A helical minibinder against a Planctomycetota dihydrofolate reductase

The starting design was a 64-residue minibinder, two helices joined by an acidic loop, set against dihydrofolate reductase from Planctomycetota. All structures here were computed, and every verdict on binding was a prediction drawn from a modeled interface, with nothing measured.

Target sequence: MKTTAYIATSIDNYIADAKHGVDFLSTTNPDITEQPSDPDIYGFHKFINSIDALVMGRKTLDVITPLIDQWPYGEKPVIILTSHSDYEIAPKLPKTVETLCGLEPNQIIDTLAQRGFHHLYIDGGITISRFLQANLLSEIIITRIPIILGSGIPLFSSLSQHYSLTHKHTESFNTGITQSTYQINTCTL

Starting binder sequence: QRKPSKAELEHIFMMMLSNASQVLDYLGYGDDDDDDDDEDIEIAKEAFKLTMKELKDEIKKINQ

Modelled complex:
């Protein structure tokens, strides 16, 4: 089982500005005049195609559902974590959206592994932190946007220990964006 | 001036969804809480709605 967090930050490691906004994610290098040659810029489609399922919290689903006209994950399984055994998936959502109720990270891993899943995309800051602190987050992919925010919401906060990483690779793009992949050495998977 | 491609805008949209999820969790909008949130959480939700709708509208214009 492999578990990956996929997240974007400012150069100074904020995921949102001081007003809780994410507009900085659309920052582009003003000196760039060329179109990218690769239609899968930054490798997002390659990443989504590589995972077996997304894992996200129920309130995340509630917030994003009204924001999207077309479901952005296609037929990819999406596993909704909830403490409510009676929570029902809205009928308009694809049948590939399903719930897991009341499980800890190790139980989620075991359940999804028994279903034949080998690679999970872990989404949501609380969910990512739960997996990290349980030593069940194996990888983080960080997209760095070429802006200094100076303040805002940090990528990680209030961790009780340090986590050493192994750098795998970094790509740089003419937009000024870099994307780095790290393995998390404390992961037991 | 270079206009972003459809693929670039779609990737920005997906990054905004991911970051929005993390921000709401940071503000205490977790998976088990009621939807009755304080004003800071509601302000963040409205900002995300506006930003993402503007970006989605830009993506639709590329197809025209």
């Amino acid at each position: 089982m492999k578990t990956t967090a996929y997240i974007a930050t400012s150069i100074d490691n904020y995921i949102a500005d001081a007003k809780h906004g994410v507009d900085f994610l659309s920052t582009t290098n003003p000196d760039i005049t060329e179109q990218p040659s690769d239609p899968d810029i930054y490798g997002f489609h390659k990443f989504i195609n590589s995972i077996d399922a997304l894992v996200m919290g129920r309130k995340t689903l509630d917030v994003i559902t009204p924001l999207i006209d077309q479901w952005p994950y296609g037929e990819k399984p999406v596993i909704i974590l909830t403490s409510h055994s009676d929570y029902e998936i809205a009928p308009k959502l694809p049948k590939t959206v399903e719930t897991l109720c009341g499980l800890e990270p190790n139980q989620i891993i075991d359940t999804l592994a028994q279903r034949g899943f080998h690679h999970l995309y872990i989404d949501g800051g609380i969910t990512i932190s739960r997996f990290l602190q349980a030593n069940l987050l194996s990888e983080i992919i960080i997209t760095r946007i070429p802006i200094i925010l100076g303040s805002g919401i940090p990528l990680f906060s209030s961790l009780s220990q340090h986590y050493s990483l192994t750098h795998k690779h970094t790509e740089s793009f003419n937009t000024g964006i870099t994307q780095s992949t790290y393995q998390i050495n404390t992961c037991t998977l | 001036q270079r206009k972003p491609s459809k693929a670039e805008l779609e990737h920005i949209f997906m990054m905004m969804l991911s970051n929005a999820s993390q921000v709401l969790d940071y503000l205490g909008y977790g998976d088990d809480d009621d939807d009755d949130d304080d004003e800071d959480i509601e302000i963040a939700k409205e900002a995300f709605k506006l930003t993402m709708k503007e970006l989605k509208d830009e993506i639709k214009k590329i197809n025209q």

The binder's first helix made most of the contact, with Met14, Met15, Met16 and Leu17 against largely hydrophobic target residues, and Ser18, Asn19, Ser21 and Asp25 supplying hydrogen bonds. Its N-terminal tail followed the target loop around Gln35, its acidic loop passed target Lys59 and Ser83, and its second helix reached target Val22, Asp23, Leu67 and Asp69. Each variant was made by mutating the incumbent, the best binder up to that point, and was compared with it.

1. Gln22Met increased predicted affinity and became the incumbent. In the first helix, the glutamine had lain against target Ile7, Ile15, Gly124 and Gly125, and methionine kept all but Ile7 in this model. The amide had shown no hydrogen bond, so a nonpolar chain of similar length probably suited the site better.

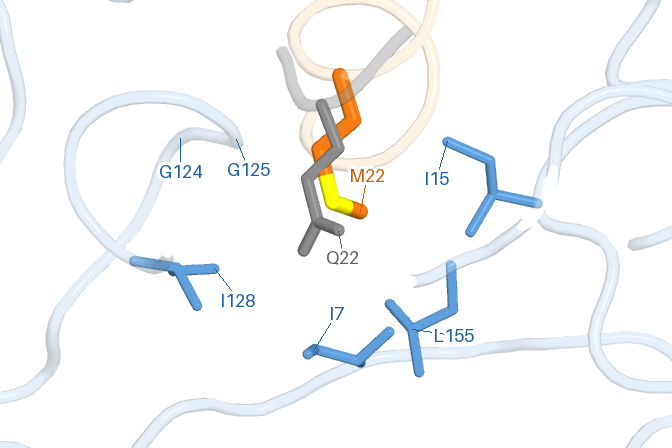
Gln22Met near target Ile7, Ile15, Gly124 and Gly125, with the old side chain gray, the new one orange and target residues blue. In every panel, a dashed line is a polar contact in that particular model; the text follows the consensus of the predictions, so the two can differ.

2. Asp33Lys was predicted to be neutral, and the incumbent stayed. The loop aspartate had formed a salt bridge with target Arg58 and a hydrogen bond with target His84, whereas lysine only grazed target Lys59. Since even a charge reversal was tolerated, those interactions apparently contributed little.

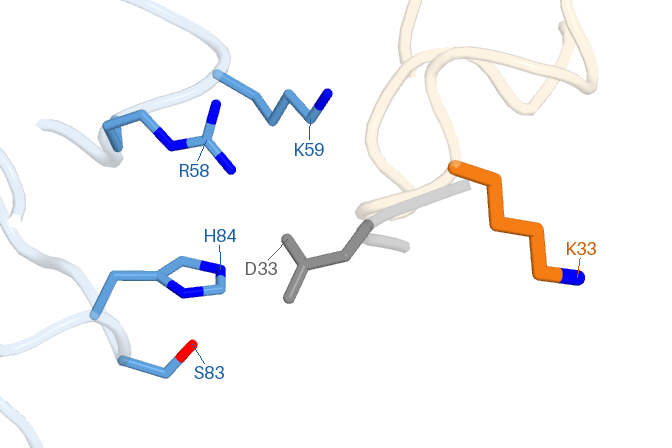
Asp33Lys with target Arg58, Lys59, Ser83 and His84.

3. His11Phe was favored by the calculation and was carried forward. This first-helix histidine had hydrogen-bonded to target Tyr6 and rested against Tyr42 and Phe44. Phenylalanine gave up the bond but contacted all of those rings as well as target Thr143, suggesting that this aromatic pocket valued a hydrophobic ring above a polar one.

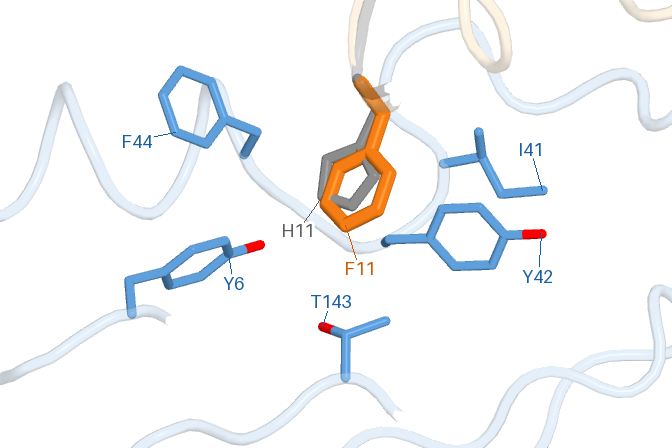
His11Phe with target Tyr6, Tyr42, Phe44 and Thr143.

4. Arg2Trp/Val23Ser/Tyr29Gly was predicted to weaken binding greatly and was discarded. In the tail, tryptophan lost arginine's contacts with target Ile32, Thr33 and Glu34, keeping Gln35 and adding Thr28. Binder Ser23 gained a backbone hydrogen bond to target His20, while glycine removed the loop ring that had covered target Lys59 and Val63. Lost packing was a plausible cause, but no single mutation could be blamed.

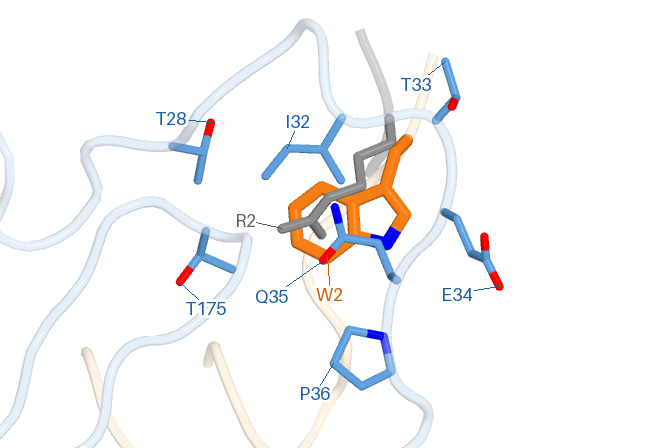
Arg2Trp with target Thr28, Ile32, Thr33, Glu34 and Gln35.

5. Val23Thr/Lys45Leu/Lys56Gln left predicted affinity about the same and was not kept. Threonine added target Ala16 and His20 to valine's contact with Ile153. On the second helix, leucine only brushed target Leu67, and glutamine traded a salt bridge with target Asp69 for hydrogen bonds to the backbone of Leu67 and Asp69. The changes may have cancelled, or each may have mattered little.

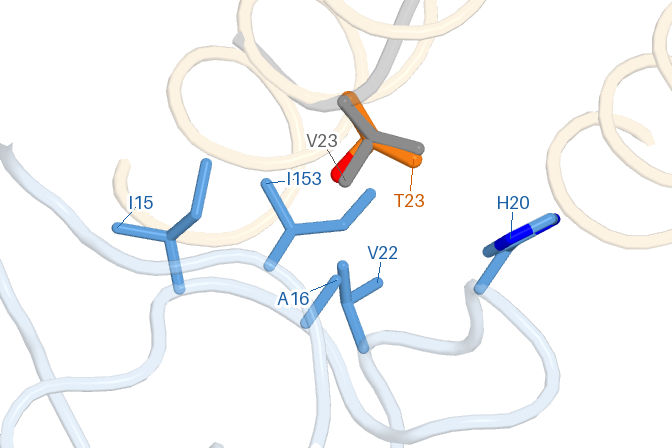
Val23Thr with target Ala16, His20 and Ile153.

6. Tyr26Ala came out neutral in the calculation, leaving the incumbent in place. Late in the first helix, tyrosine had leaned on target Ile153 and Pro154, and alanine reached only Ile153. The large ring seemed dispensable, although new hydrogen bonds from the binder's loop backbone to target Lys59 may have compensated.

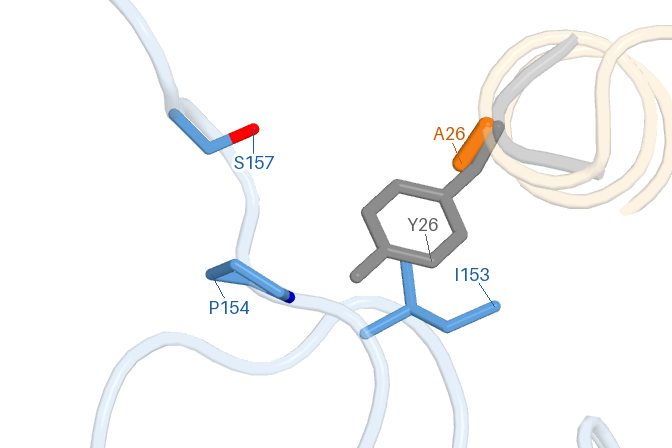
Tyr26Ala with target Ile153, Pro154 and Ser157.

7. Asp34Gln was also predicted to be neutral and was set aside. The loop aspartate had scarcely reached target Lys59, and glutamine made a hydrogen bond to it through the binder's backbone. Such a bond needs no particular side chain, which fitted a position with little preference.

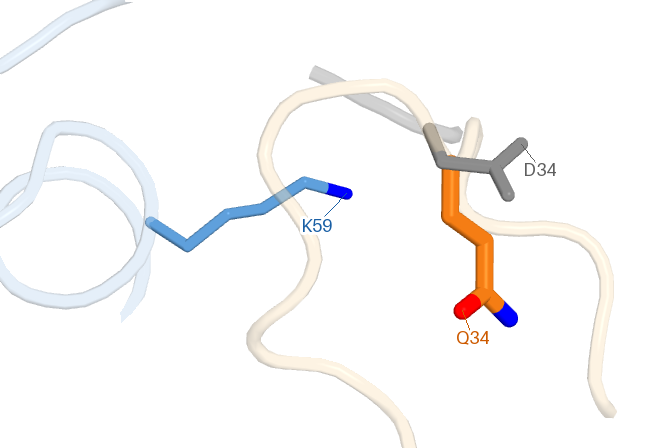
Asp34Gln with target Lys59.

8. Glu8Asp decreased predicted affinity and was dropped. Early in the first helix, glutamate had lain along target Pro36 and Ile41. The shorter aspartate left both and hydrogen-bonded to target Tyr42, while binder Pro4 and Ser5 lost hold of target Gln35. With charge unchanged, side-chain reach was the likely difference.

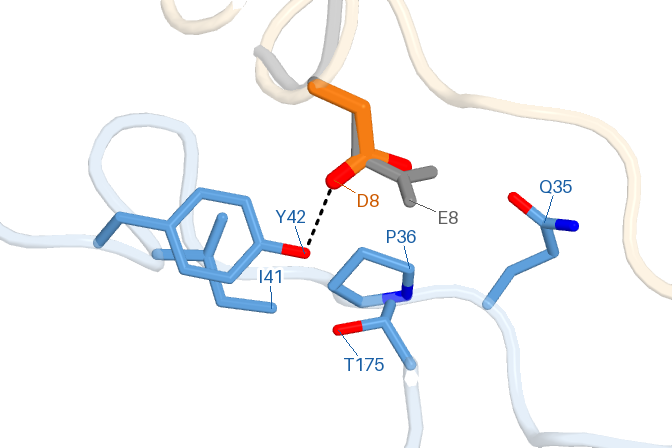
Glu8Asp with target Gln35, Pro36, Ile41 and Tyr42.

9. Tyr26Glu produced no clear change in predicted affinity, so tyrosine remained. Like alanine, glutamate kept target Ile153 and lost Pro154. That both a small residue and a charged one were accepted suggested a permissive edge of the interface.

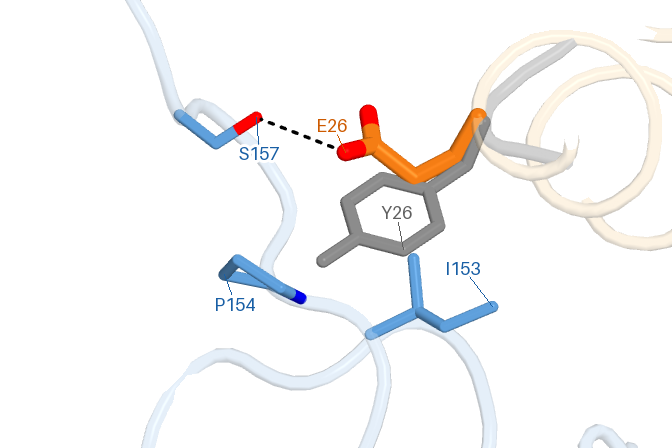
Tyr26Glu with target Ile153, Pro154 and Ser157.

10. Leu27Ile/Gly30Ala/Asp31Pro was disfavored by the calculation and not retained. Isoleucine preserved leucine's contact with target His20, alanine gained a backbone hydrogen bond to target Lys59, and proline, like the aspartate, hardly met the target. Binder Tyr29 lost target Val63. Restricting the loop's backbone may have been costly, but the contacts did not settle the cause.

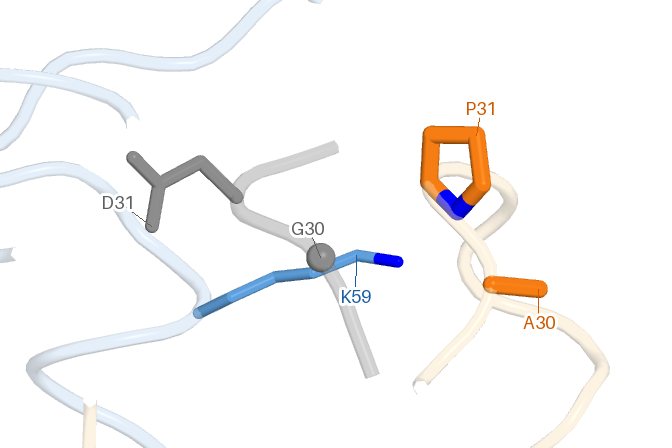
Asp31Pro and Gly30Ala near target Lys59, with the old binder laid onto the new pose.

11. Ile12Thr/Leu17Tyr/Met22Gln was predicted to be strongly deleterious, and the incumbent held. All lay in the first helix. Threonine still met target Leu25 and Ser26, tyrosine kept target Ile64 and Ile68 but lost Leu67, and glutamine returned an amide to the site beside target Ile15. Each put a polar group near hydrophobic surface, though only at position 22 had a single mutation already shown a preference.

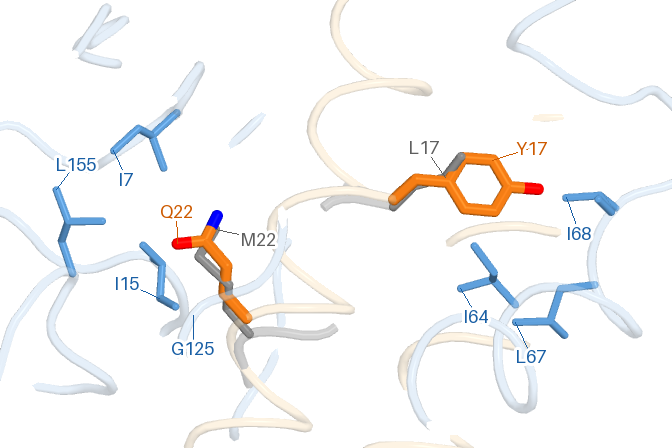
Met22Gln and Leu17Tyr with target Ile7, Ile15, Ile64, Leu67 and Ile68.

12. Phe11Ile was predicted to weaken binding, so phenylalanine stayed. Isoleucine kept target Phe44 but exchanged Tyr6, Tyr42 and Thr143 for Asp40 and Ile41, and binder Met15 also lost target Tyr6. Hydrophobicity alone appeared insufficient, as the branched chain probably could not fill the space occupied by a flat ring.

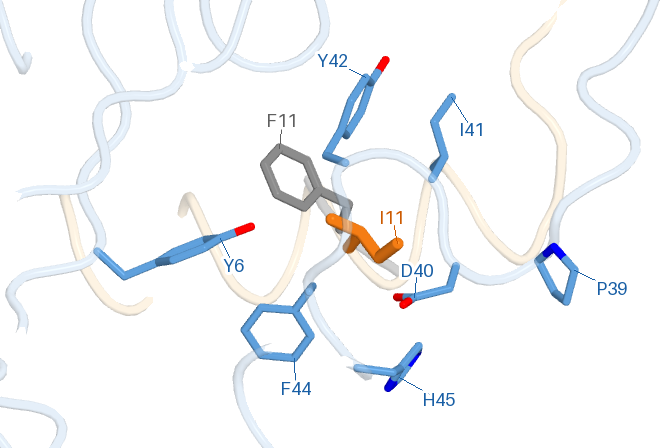
Phe11Ile with target Tyr6, Asp40, Ile41, Tyr42 and Phe44.

13. Ser21Tyr lowered predicted affinity and was discarded. The first-helix serine had hydrogen-bonded to target Thr60. Tyrosine added contact with target Ile64 but lost that bond, while binder Phe13 and Leu17 lost target Ile68 and Leu67, respectively. The bulky ring may have crowded the target's helix and loosened neighboring packing.

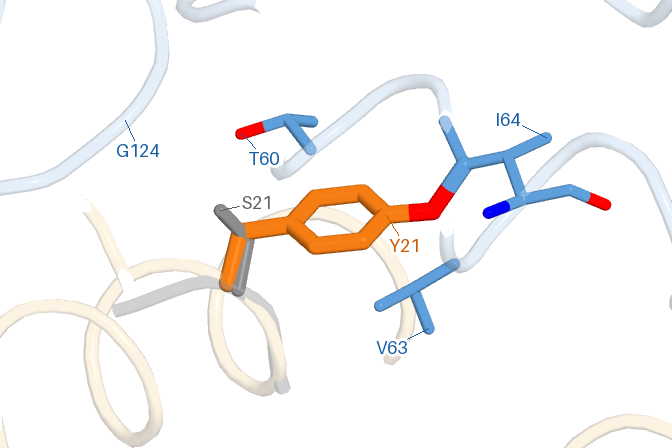
Ser21Tyr with target Thr60, Val63 and Ile64.

14. Lys3Ser was neutral by prediction and was not adopted. Both residues hydrogen-bonded to target Gln35 through the backbone of the binder's tail, which probably explained why the side chain made so little difference.

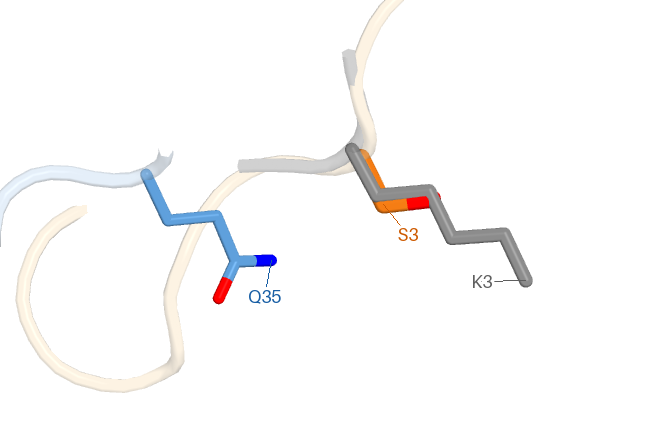
Lys3Ser with target Gln35.

15. With Lys49Arg, predicted affinity was essentially unchanged, and the incumbent remained. The second-helix lysine had rested on target Leu67, which arginine only skimmed. The charge was conserved, and the diminished contact seemed to be a minor one.

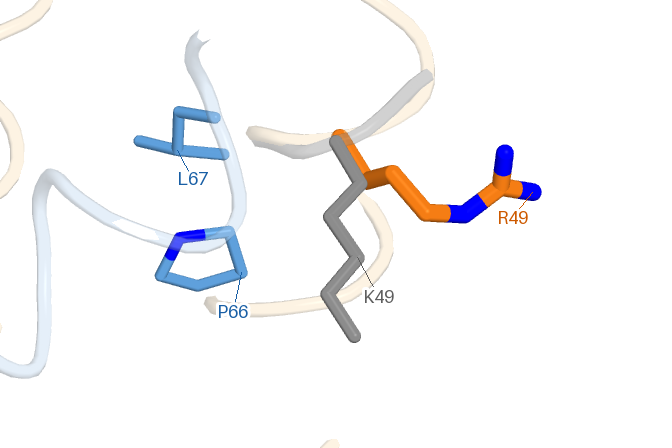
Lys49Arg with target Pro66 and Leu67.

16. Val23Thr/Gly30Asn/Met52Ile was predicted to strengthen binding and became the incumbent. Threonine shifted from valine's partner, target Ile153, to Ala16 and His20. In the loop, asparagine turned glycine's glancing contacts into packing against target Ile126 and a backbone hydrogen bond to target Lys59. On the second helix, isoleucine kept methionine's contact with target Leu67. Firmer anchoring of the loop may have helped, but no mutation was isolated, and Val23Thr had also appeared in a neutral variant.

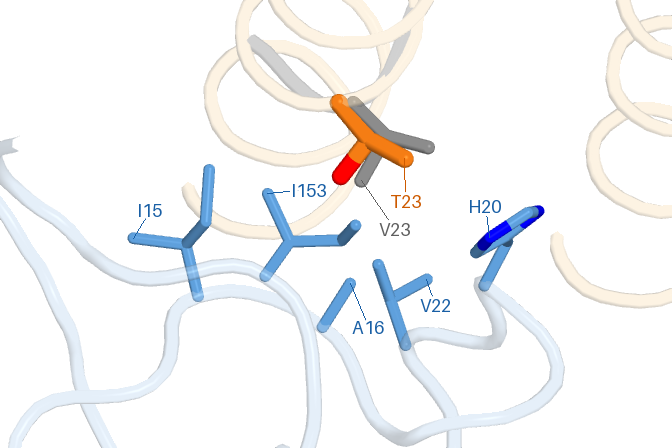
Val23Thr with target Ala16, His20 and Ile153.

17. Phe11His/Leu27Val/Tyr29Phe sharply decreased predicted affinity and was dropped. Histidine regained its hydrogen bond to target Tyr6 but lost Thr143, and binder Met15 lost target Tyr6 and Phe44. Valine still met target His20, whereas binder Phe29 held neither of tyrosine's partners, target Lys59 and Val63. Undoing His11Phe probably contributed, though the other mutations may have shared the cost.

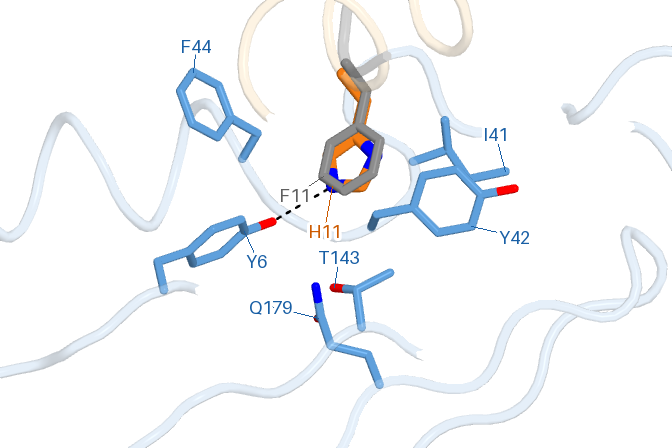
Phe11His with target Tyr6, Tyr42, Phe44 and Thr143.

The best design was therefore variant 16, carrying His11Phe/Gln22Met/Val23Thr/Gly30Asn/Met52Ile. It was predicted to bind far more strongly than the starting design, with a confidently modeled interface.

Final binder sequence: QRKPSKAELEFIFMMMLSNASMTLDYLGYNDDDDDDDDEDIEIAKEAFKLTIKELKDEIKKINQ

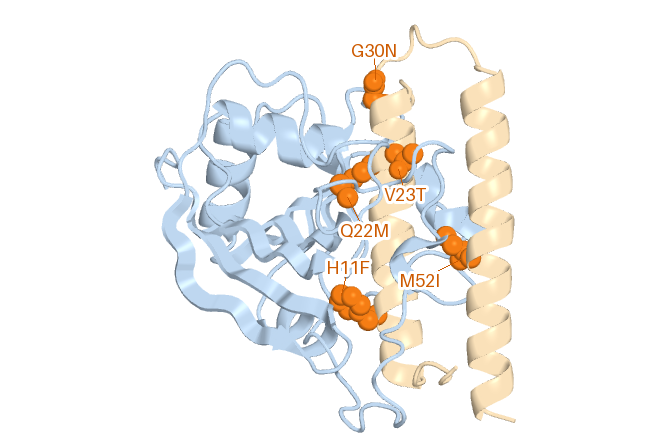
The final complex, with the target pale blue, the binder pale orange and side chains that differ from the start as orange spheres.

For this target, the predictions favored a binder whose first helix carried the interface. Single mutations supported a nonpolar aromatic ring at binder position 11, against target Tyr6 and Tyr42, and methionine at 22, beside target Ile15, Gly124 and Gly125. They also supported glutamate's reach at 8, toward target Pro36, and a small hydrogen-bonding serine at 21, facing target Thr60. Binder Met14, Met15 and Met16, and the hydrogen bonds of Ser18 and Asn19, persisted but were never tested.

The calculation favored binder Thr23, Asn30 and Ile52 only as a set. Keeping binder Leu17 and Tyr29 looked prudent, although they too were changed only in combination. Binder positions 3, 26, 33, 34 and 49 tolerated the substitutions tried. The predictions argued against histidine or isoleucine at 11, glutamine at 22, a shortened acid at 8 and a bulky ring at 21.